Designing a minibinder against the exodeoxyribonuclease 7 small subunit

The site on the exodeoxyribonuclease 7 small subunit from Aeromonadales poses a problem of mixed chemistry. Its helices present a long nonpolar surface bordered by acidic, basic and hydroxyl groups, so a binder must cover the greasy parts without stranding the polar ones. Our candidate is a helical minibinder of 85 residues.

Target sequence: MAEKESMTSLEQRLNSLEALTQKLEQGDLSIDDAIAIYGQGMELAVSCKKSLDEMTQKLTEARKNAHIALSNEQSQE

Starting binder sequence: LPEEIKRLISILKRFAKAGDRVAERTARAAKEAKDAGEMKEHRILAAKLKKRKGWVAATYSLIEELEALLAKVEEILREMGGNNN

Structure prediction before any mutation:
């Protein structure tokens, strides 16, 4: 599935976003360069958020499956 | 998963703060161009400022969304772990 691929890619994207942030924080960029870097950073941030949303949905499904398993155990008692 | 959400929030707060500083620089440059009578440069910088403000606002909105997502994830994990407590 894509879960392992998403986590590795997510970590890479977070690292890239942090590097872009550091470049902006240095304050030695032209206005045009800063605008370009901010756009790139926003694209990365949105992509990261999408991955986190997908992971959260999988977590919600895992909660549902655990809830079903607990219900089965209670029925046996 | 909460660690990754927390990391993104932390980075985006720094990112937005840096963006605010760039917007201030852009506004200053636009004013200087206007004061110098360089109206073409002024109009170009004013347009860049407007785009910059839009992106910074979107960054803060994304931070709010991520904080809500973090709370949701922590709630789910607490519910799943509560059977062990």
């Amino acid at each position: 599935m894509a879960e392992k691929e998403s986590m590795t890619s997510l970590e890479q994207r977070l690292n890239s976003l942090e590097a872009l942030t550091q470049k902006l924080e240095q304050g030695d960029l032209s206005i045009d360069d800063a605008i370009a870097i901010y756009g790139q950073g926003m694209e990365l941030a949105v992509s990261c958020k999408k991955s986190l949303d997908e992971m959260t949905q999988k977590l919600t499904e895992a909660r549902k499956n655990a809830h079903i398993a607990l219900s089965n155990e209670q029925s046996q008692e | 998963l909460p660690e990754e959400i927390k990391r993104l929030i932390s980075i985006l707060k720094r990112f937005a703060k840096a963006g605010d500083r760039v917007a201030e620089r852009t506004a200053r440059a636009a004013k200087e161009a206007k004061d110098a009578g360089e109206m073409k440069e002024h109009r170009i910088l004013a347009a860049k400022l407007k785009k910059r403000k839009g992106w910074v606002a979107a960054t803060y909105s994304l931070i709010e969304e991520l904080e809500a997502l973090l709370a949701k994830v922590e709630e789910i994990l607490r519910e799943m772990g509560g059977n062990n407590n």

All structures and changes in binding here are computed, and none is measured. Mutations are always in the binder. Each mutant is built on, and compared with, the best design so far, called the reference, which is initially the starting binder.

1. What does W55Y/L69Q do? Result: the pair is predicted to be tolerated, and the reference stays. Y55 keeps the tryptophan's contacts with target Y38 and G39 but loses I35. L69 lay against target L52 and T56, whereas the amide of Q69 hydrogen-bonds to K49, D53, T56 and the L52 backbone. These bonds bring no evident net gain.

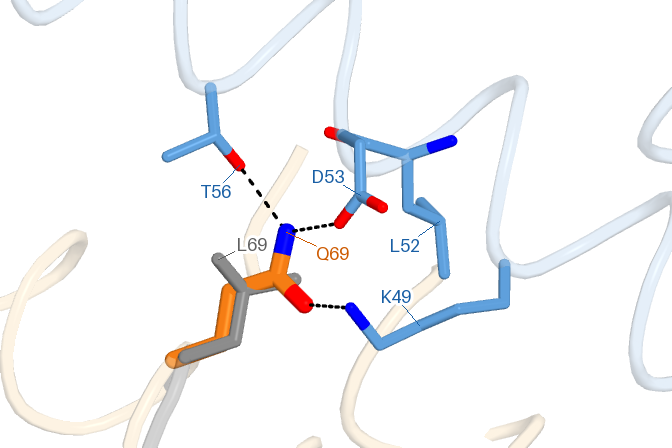
L69Q beside target K49, L52, D53 and T56, with the old side chain gray, the new one orange and target residues blue. The close-ups each come from a single predicted structure, whose polar contacts are dashed; the text counts only contacts that most of the models share.

2. How does F15L/V22I/L69Q compare? Result: it comes out level in the prediction and is not kept. F15 spans target L17, T21, L24, Y38, G41 and M42, while the smaller leucine reaches only Y38 and M42. I22 meets target A34 as valine did, and Q69 forms the same hydrogen bonds as before. The aromatic ring at 15 seems dispensable in this combination.

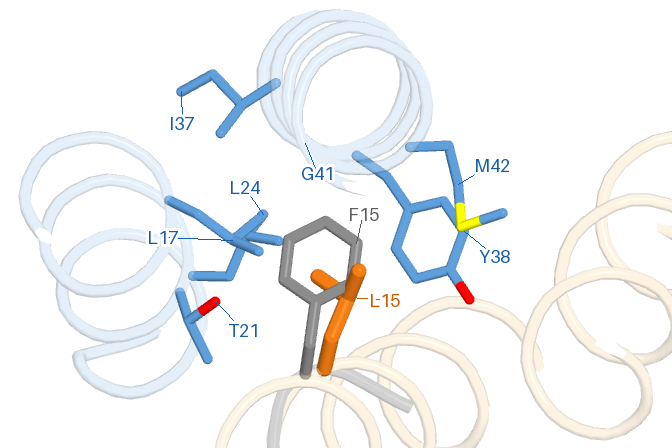
F15L among target L17, T21, L24, Y38 and M42.

3. What follows from V22L/L69A/I76Y? Result: the set is predicted to be harmless, leaving the reference in place. L22 extends from target A34 to I35, and Y76 retains target L59 and R63 while hydrogen-bonding to the R63 backbone. A69 is too short to hold target L52 or T56. Gains and losses may cancel.

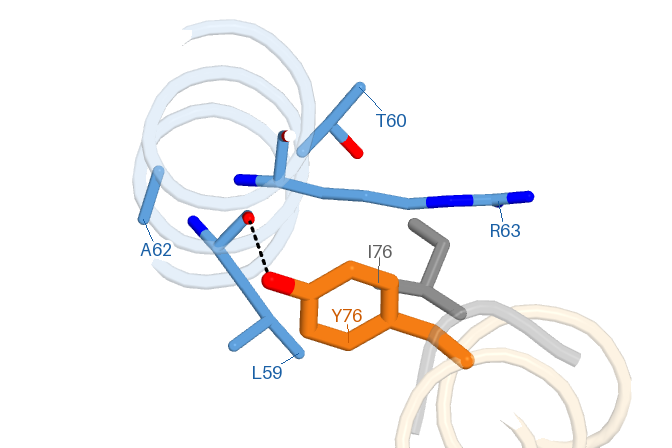
I76Y near target L59 and R63.

4. And L1H/E4W/K72S? Result: by the model, this mutant is about as likely to bind, and it is set aside. H1 stays on target M55 and adds a hydrogen bond to T56. The large W4 ring covers target E11 and L14 as well as M7 and L10, while S72 gives up the lysine's contact with target T56.

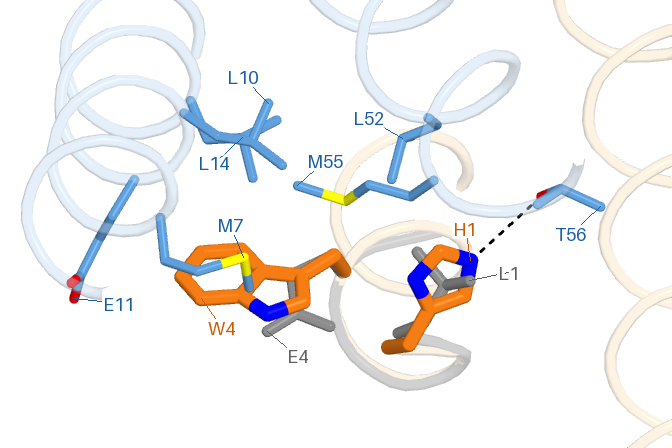
E4W and L1H with target M7, L10, E11, L14, M55 and T56.

5. What is the effect of R14T/W55L? Result: the prediction hardly moves, so the reference stands. Threonine still touches target T21 and E25 but cannot make the arginine's salt bridges to E18 and E25. L55 keeps target Y38 and loses I35 and G39. Neither those bridges nor the tryptophan appears essential here.

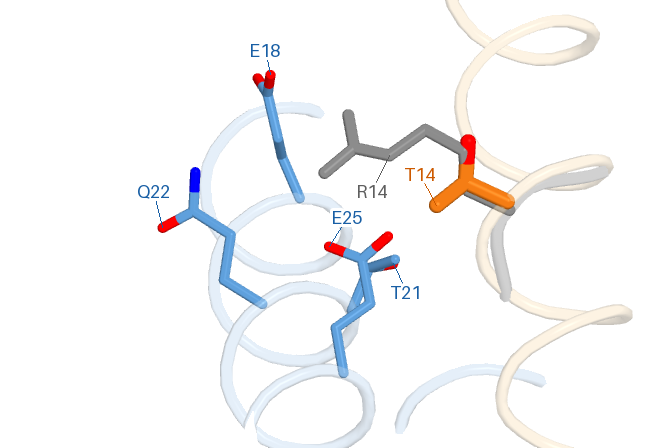
R14T facing target E18, T21 and E25.

6. How does A16I/L66V fare? Result: it is predicted to be tolerated, but is not adopted. Binder residue 16 only grazes target Y38, as alanine or isoleucine. Shortening L66 to valine draws it away from target K49, a contact that seems to contribute little.

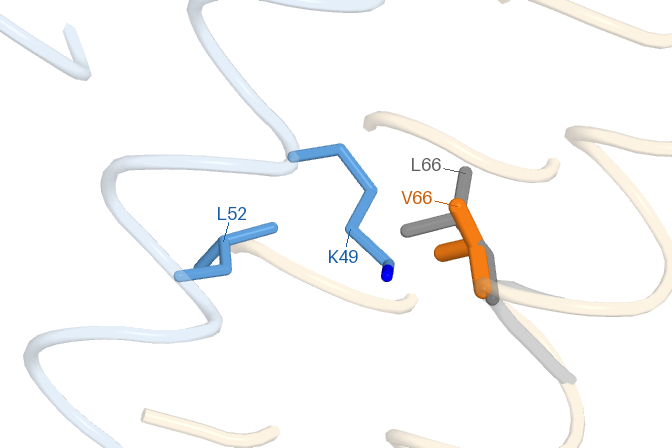
L66V beside target K49 and L52.

7. What about R7Y/V22L/E79L? Result: the mutant ties by the score, and nothing is carried forward. Y7 stays on target L14, loses the hydrogen bond to N15 and swaps the E18 salt bridge for a hydrogen bond. L22 again reaches target I35, while uncharged L79 forfeits the salt bridge to target R63. Exposed ion pairs compete with water, which may explain the tolerance.

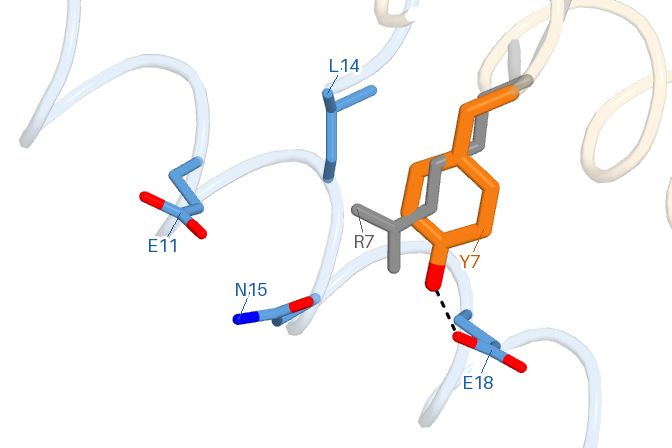
R7Y with target L14, N15 and E18.

8. Where does V22K/V73H/E79Q land? Result: it is neither ahead nor behind in the prediction, and the reference remains. K22 leaves target A34 for L24, hydrogen-bonding to its backbone. H73 only brushes target T56, where valine sat snugly. Q79 replaces the salt bridge to target R63 with a hydrogen bond, again suggesting that this charge is optional.

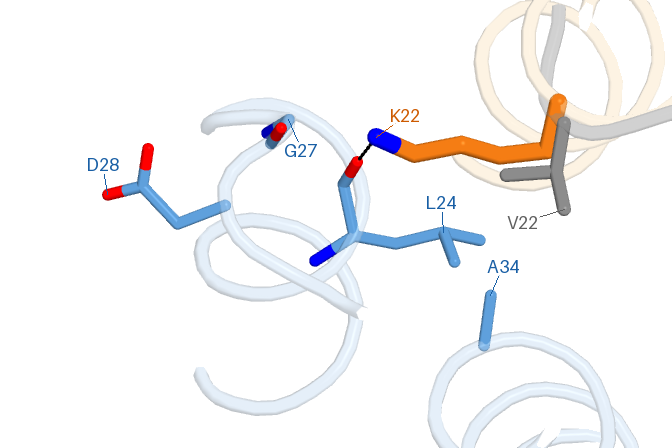
V22K near target L24 and A34.

9. What happens with L8Y/F15W? Result: the pair is predicted to be damaging and is dropped. Y8 adds target L17, A45, K49 and L52 to the leucine's L14 and C48, with a hydrogen bond to the A45 backbone. W15 adds target L20 and I37 and hydrogen-bonds to Y38. Meanwhile binder L12, R14 and A18 lose contacts, but they do so in mutant 2 without harm. The contacts thus leave the setback unexplained, though crowding by the larger rings is plausible.

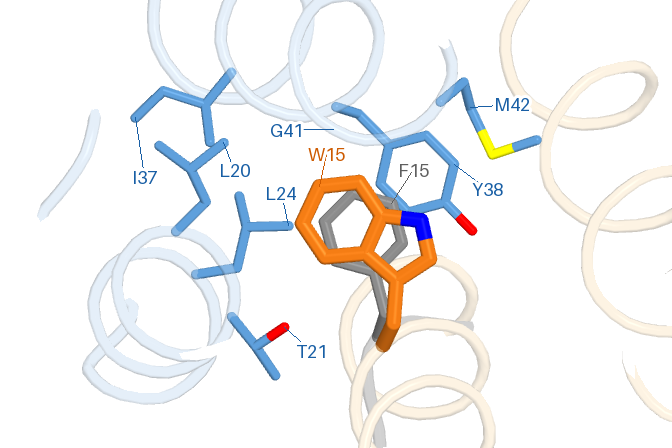
F15W among target L20, T21, L24, I37, Y38 and M42.

10. What does R21E/V56M change? Result: it is predicted to be harmless, and the reference holds. Binder residue 21 has no lasting contact with the target in either charge state. M56 only skims target Y38, against which valine rested, so the longer chain offers no better fit.

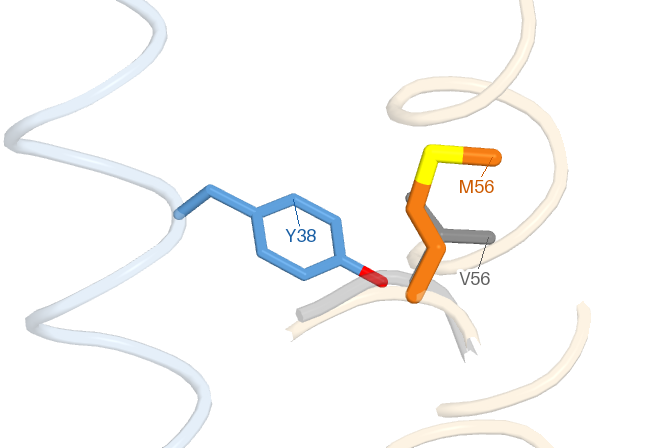
V56M beside target Y38.

11. How does A29G/W55R perform? Result: the model finds it about equally likely to bind, and it is not retained. G29 loses a marginal contact with target I31. R55 lets go of target I35 and G39 but still lies against Y38, as leucine did. Position 55 evidently accepts quite varied chemistry.

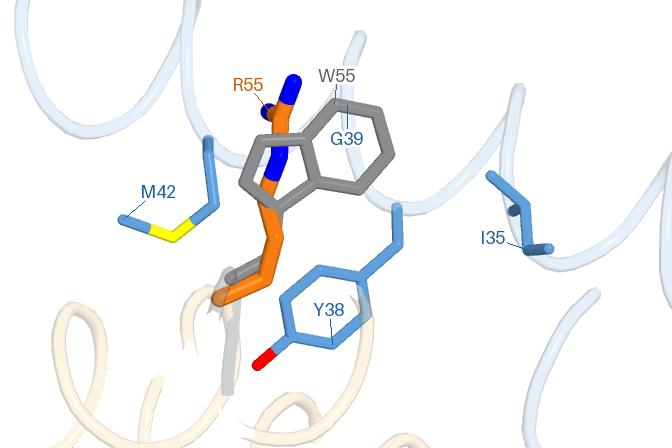
W55R with target I35, Y38, G39 and M42.

12. What comes of E4D/F15L/R52I? Result: it comes out far ahead in the prediction and becomes the reference. D4 touches target L10 and L14 instead of M7 and L10, and L15 contacts just T21 and Y38. I52 keeps target Y38 but gives up the arginine's contact with I35 and hydrogen bond to the A34 backbone; binder K51 now meets I35. Compact nonpolar side chains may suit the surroundings of Y38 better than a large ring and a charge. However, F15L brought no gain in mutant 2, and no mutation is tested alone, so the credit belongs to the set.

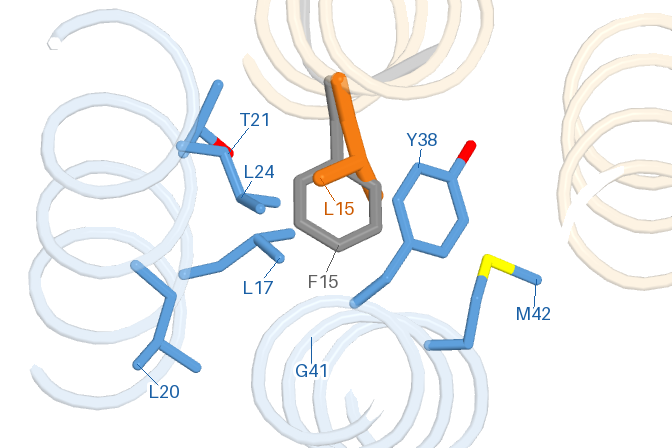
F15L amid target L17, T21, L24, Y38 and M42.

13. What does R14Y/K72W do to this reference? Result: the pair is predicted to be harmful and is discarded. Y14 loses the salt bridges to target E18 and E25, although binder R21 picks up E25. W72 hovers near target T56, T60 and R63 without settling where lysine touched T56. Earlier mutants tolerate T14 and S72, so poorly placed bulk, or the changed background, is a likelier cause than lost charge alone.

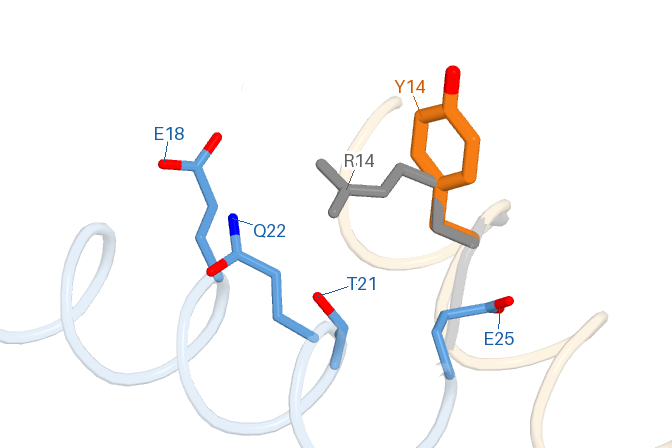
R14Y facing target E18, T21 and E25.

14. And R25I/T26K? Result: this mutant is inferior by the score, so the reference stays. Isoleucine cannot supply the arginine's hydrogen bond to the backbone of target L29, in a loop. K26 takes over that bond and keeps the threonine's contact with target I31, but binder V22 loses target A34 and binder I52 loses target Y38. Moving the donor may disturb the neighboring packing.

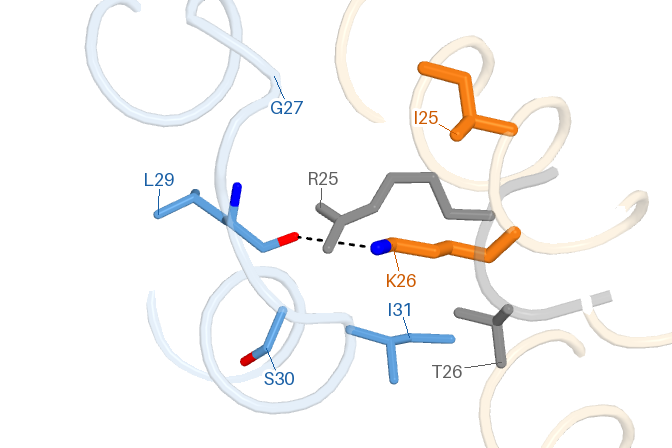
R25I and T26K near target G27, L29, S30 and I31.

15. How does H42Y/A58G/E65K compare? Result: it is predicted to be tolerated, without displacing the reference. Binder residue 42 makes no lasting target contact either way, and 58 remains at the fringe of target M42. Reversing the charge at 65 breaks the salt bridge to target K49, apparently at little cost.

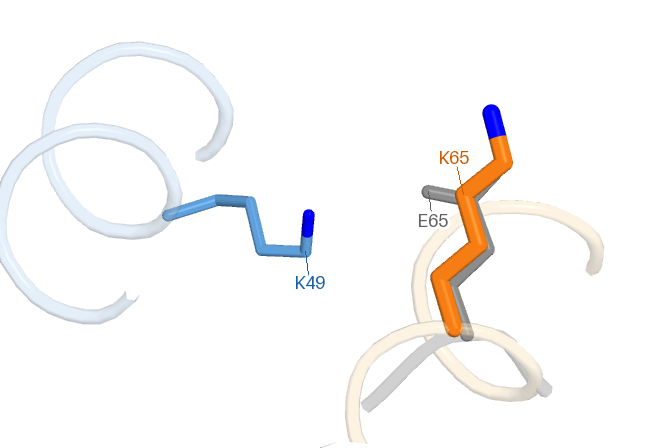
E65K beside target K49.

16. What is the outcome of L1V/G19I/I76M? Result: by the model, it is less likely to bind, and it is not kept. V1 still meets target M55, and M76 adds target T60 to L59 and R63. I19 presses against target Y38, which glycine scarcely reached, while binder I52 and V56 lose that ring and K51 loses target I35. The added bulk at 19 may displace these partners, although it is not tested alone.

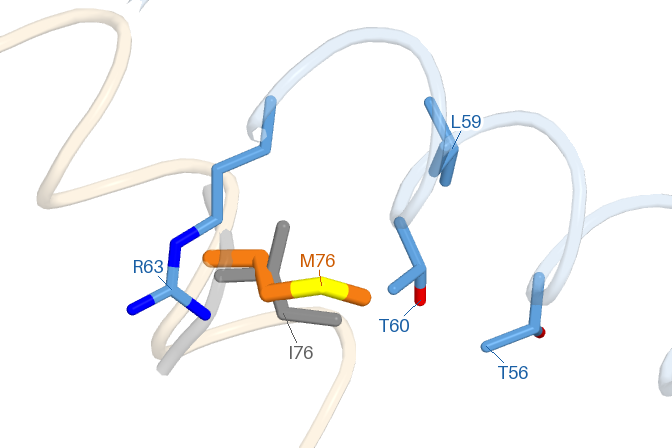
I76M with target L59, T60 and R63.

17. What about D4K/L69I? Result: the prediction is essentially unchanged, as is the reference. K4 keeps target L10 and L14, adds M7 and forms a salt bridge to E11. I69 retains target T56 but loses L52. In this pair, even a complementary charge brings no net benefit.

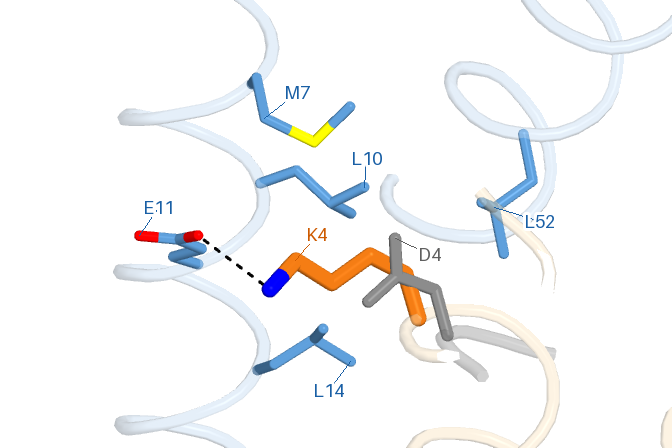
D4K among target M7, L10, E11 and L14.

18. What does W55Y/L69Q do on the E4D/F15L/R52I background? Result: the pair is predicted to be advantageous and becomes the reference. Y55 keeps target Y38 and G39 and trades M42 for I35. Q69 replaces the leucine's nonpolar contacts with hydrogen bonds to target K49, D53, T56 and the L52 backbone, which suits this polar patch. Binder V73 gains target L59, while binder E65 loses its salt bridge to target K49. The same pair makes no difference in mutant 1, so its value seems to depend on context, perhaps on how Y55 fits alongside I52.

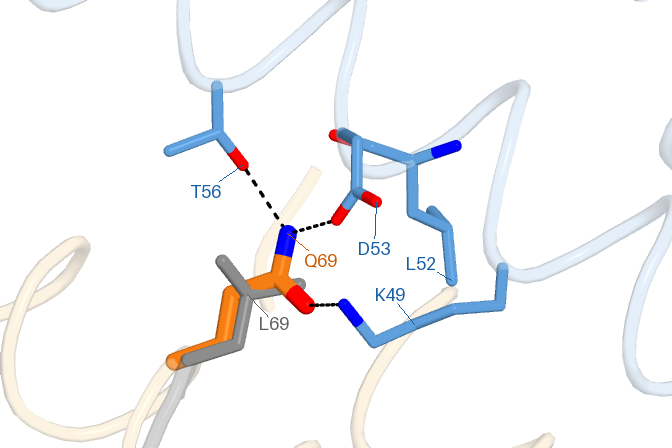
L69Q with target K49, L52, D53 and T56.

The best design overall carries E4D/F15L/R52I/W55Y/L69Q. It comes out far ahead of the starting binder in the prediction, with a confidently modelled interface.

Final binder sequence: LPEDIKRLISILKRLAKAGDRVAERTARAAKEAKDAGEMKEHRILAAKLKKIKGYVAATYSLIEELEAQLAKVEEILREMGGNNN

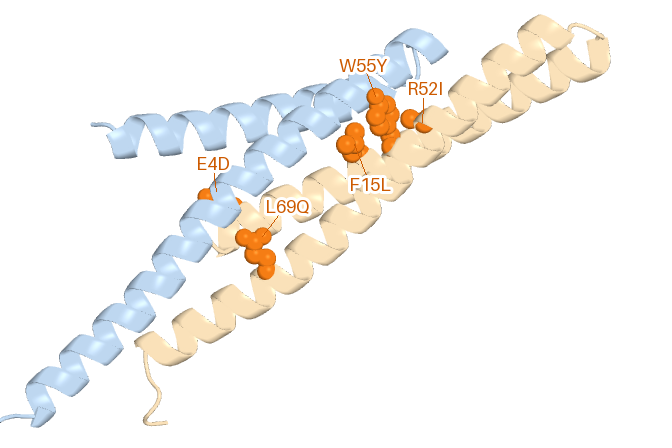
The whole final complex, with the target pale blue, the binder pale orange and side chains that differ from the start as orange spheres.

What does this target want? The predictions favor moderately sized nonpolar side chains along its greasy surface: binder L8 and I11 against target L14, L17 and C48, and binder L15, I52 and V56 around target Y38. Binder Y55 and T59 complete that cluster, the threonine donating or accepting a hydrogen bond with Y38. Further along, binder V73, I76, L77 and M80 cover the stretch from target T56 to R63.

At the polar borders, the predictions favor keeping binder R25 on the target L29 backbone and, together with Y55 in the final background, placing glutamine at 69 among target K49, D53 and T56. Binder R7 and R14 complement target E18 and E25, but individual salt bridges often seem expendable. The combinations to avoid are large rings at 8 and 15 or at 14 and 72, R25I with T26K, and the set that fills in G19. Since all these mutations are tested in groups, the preferences apply most securely to those groups.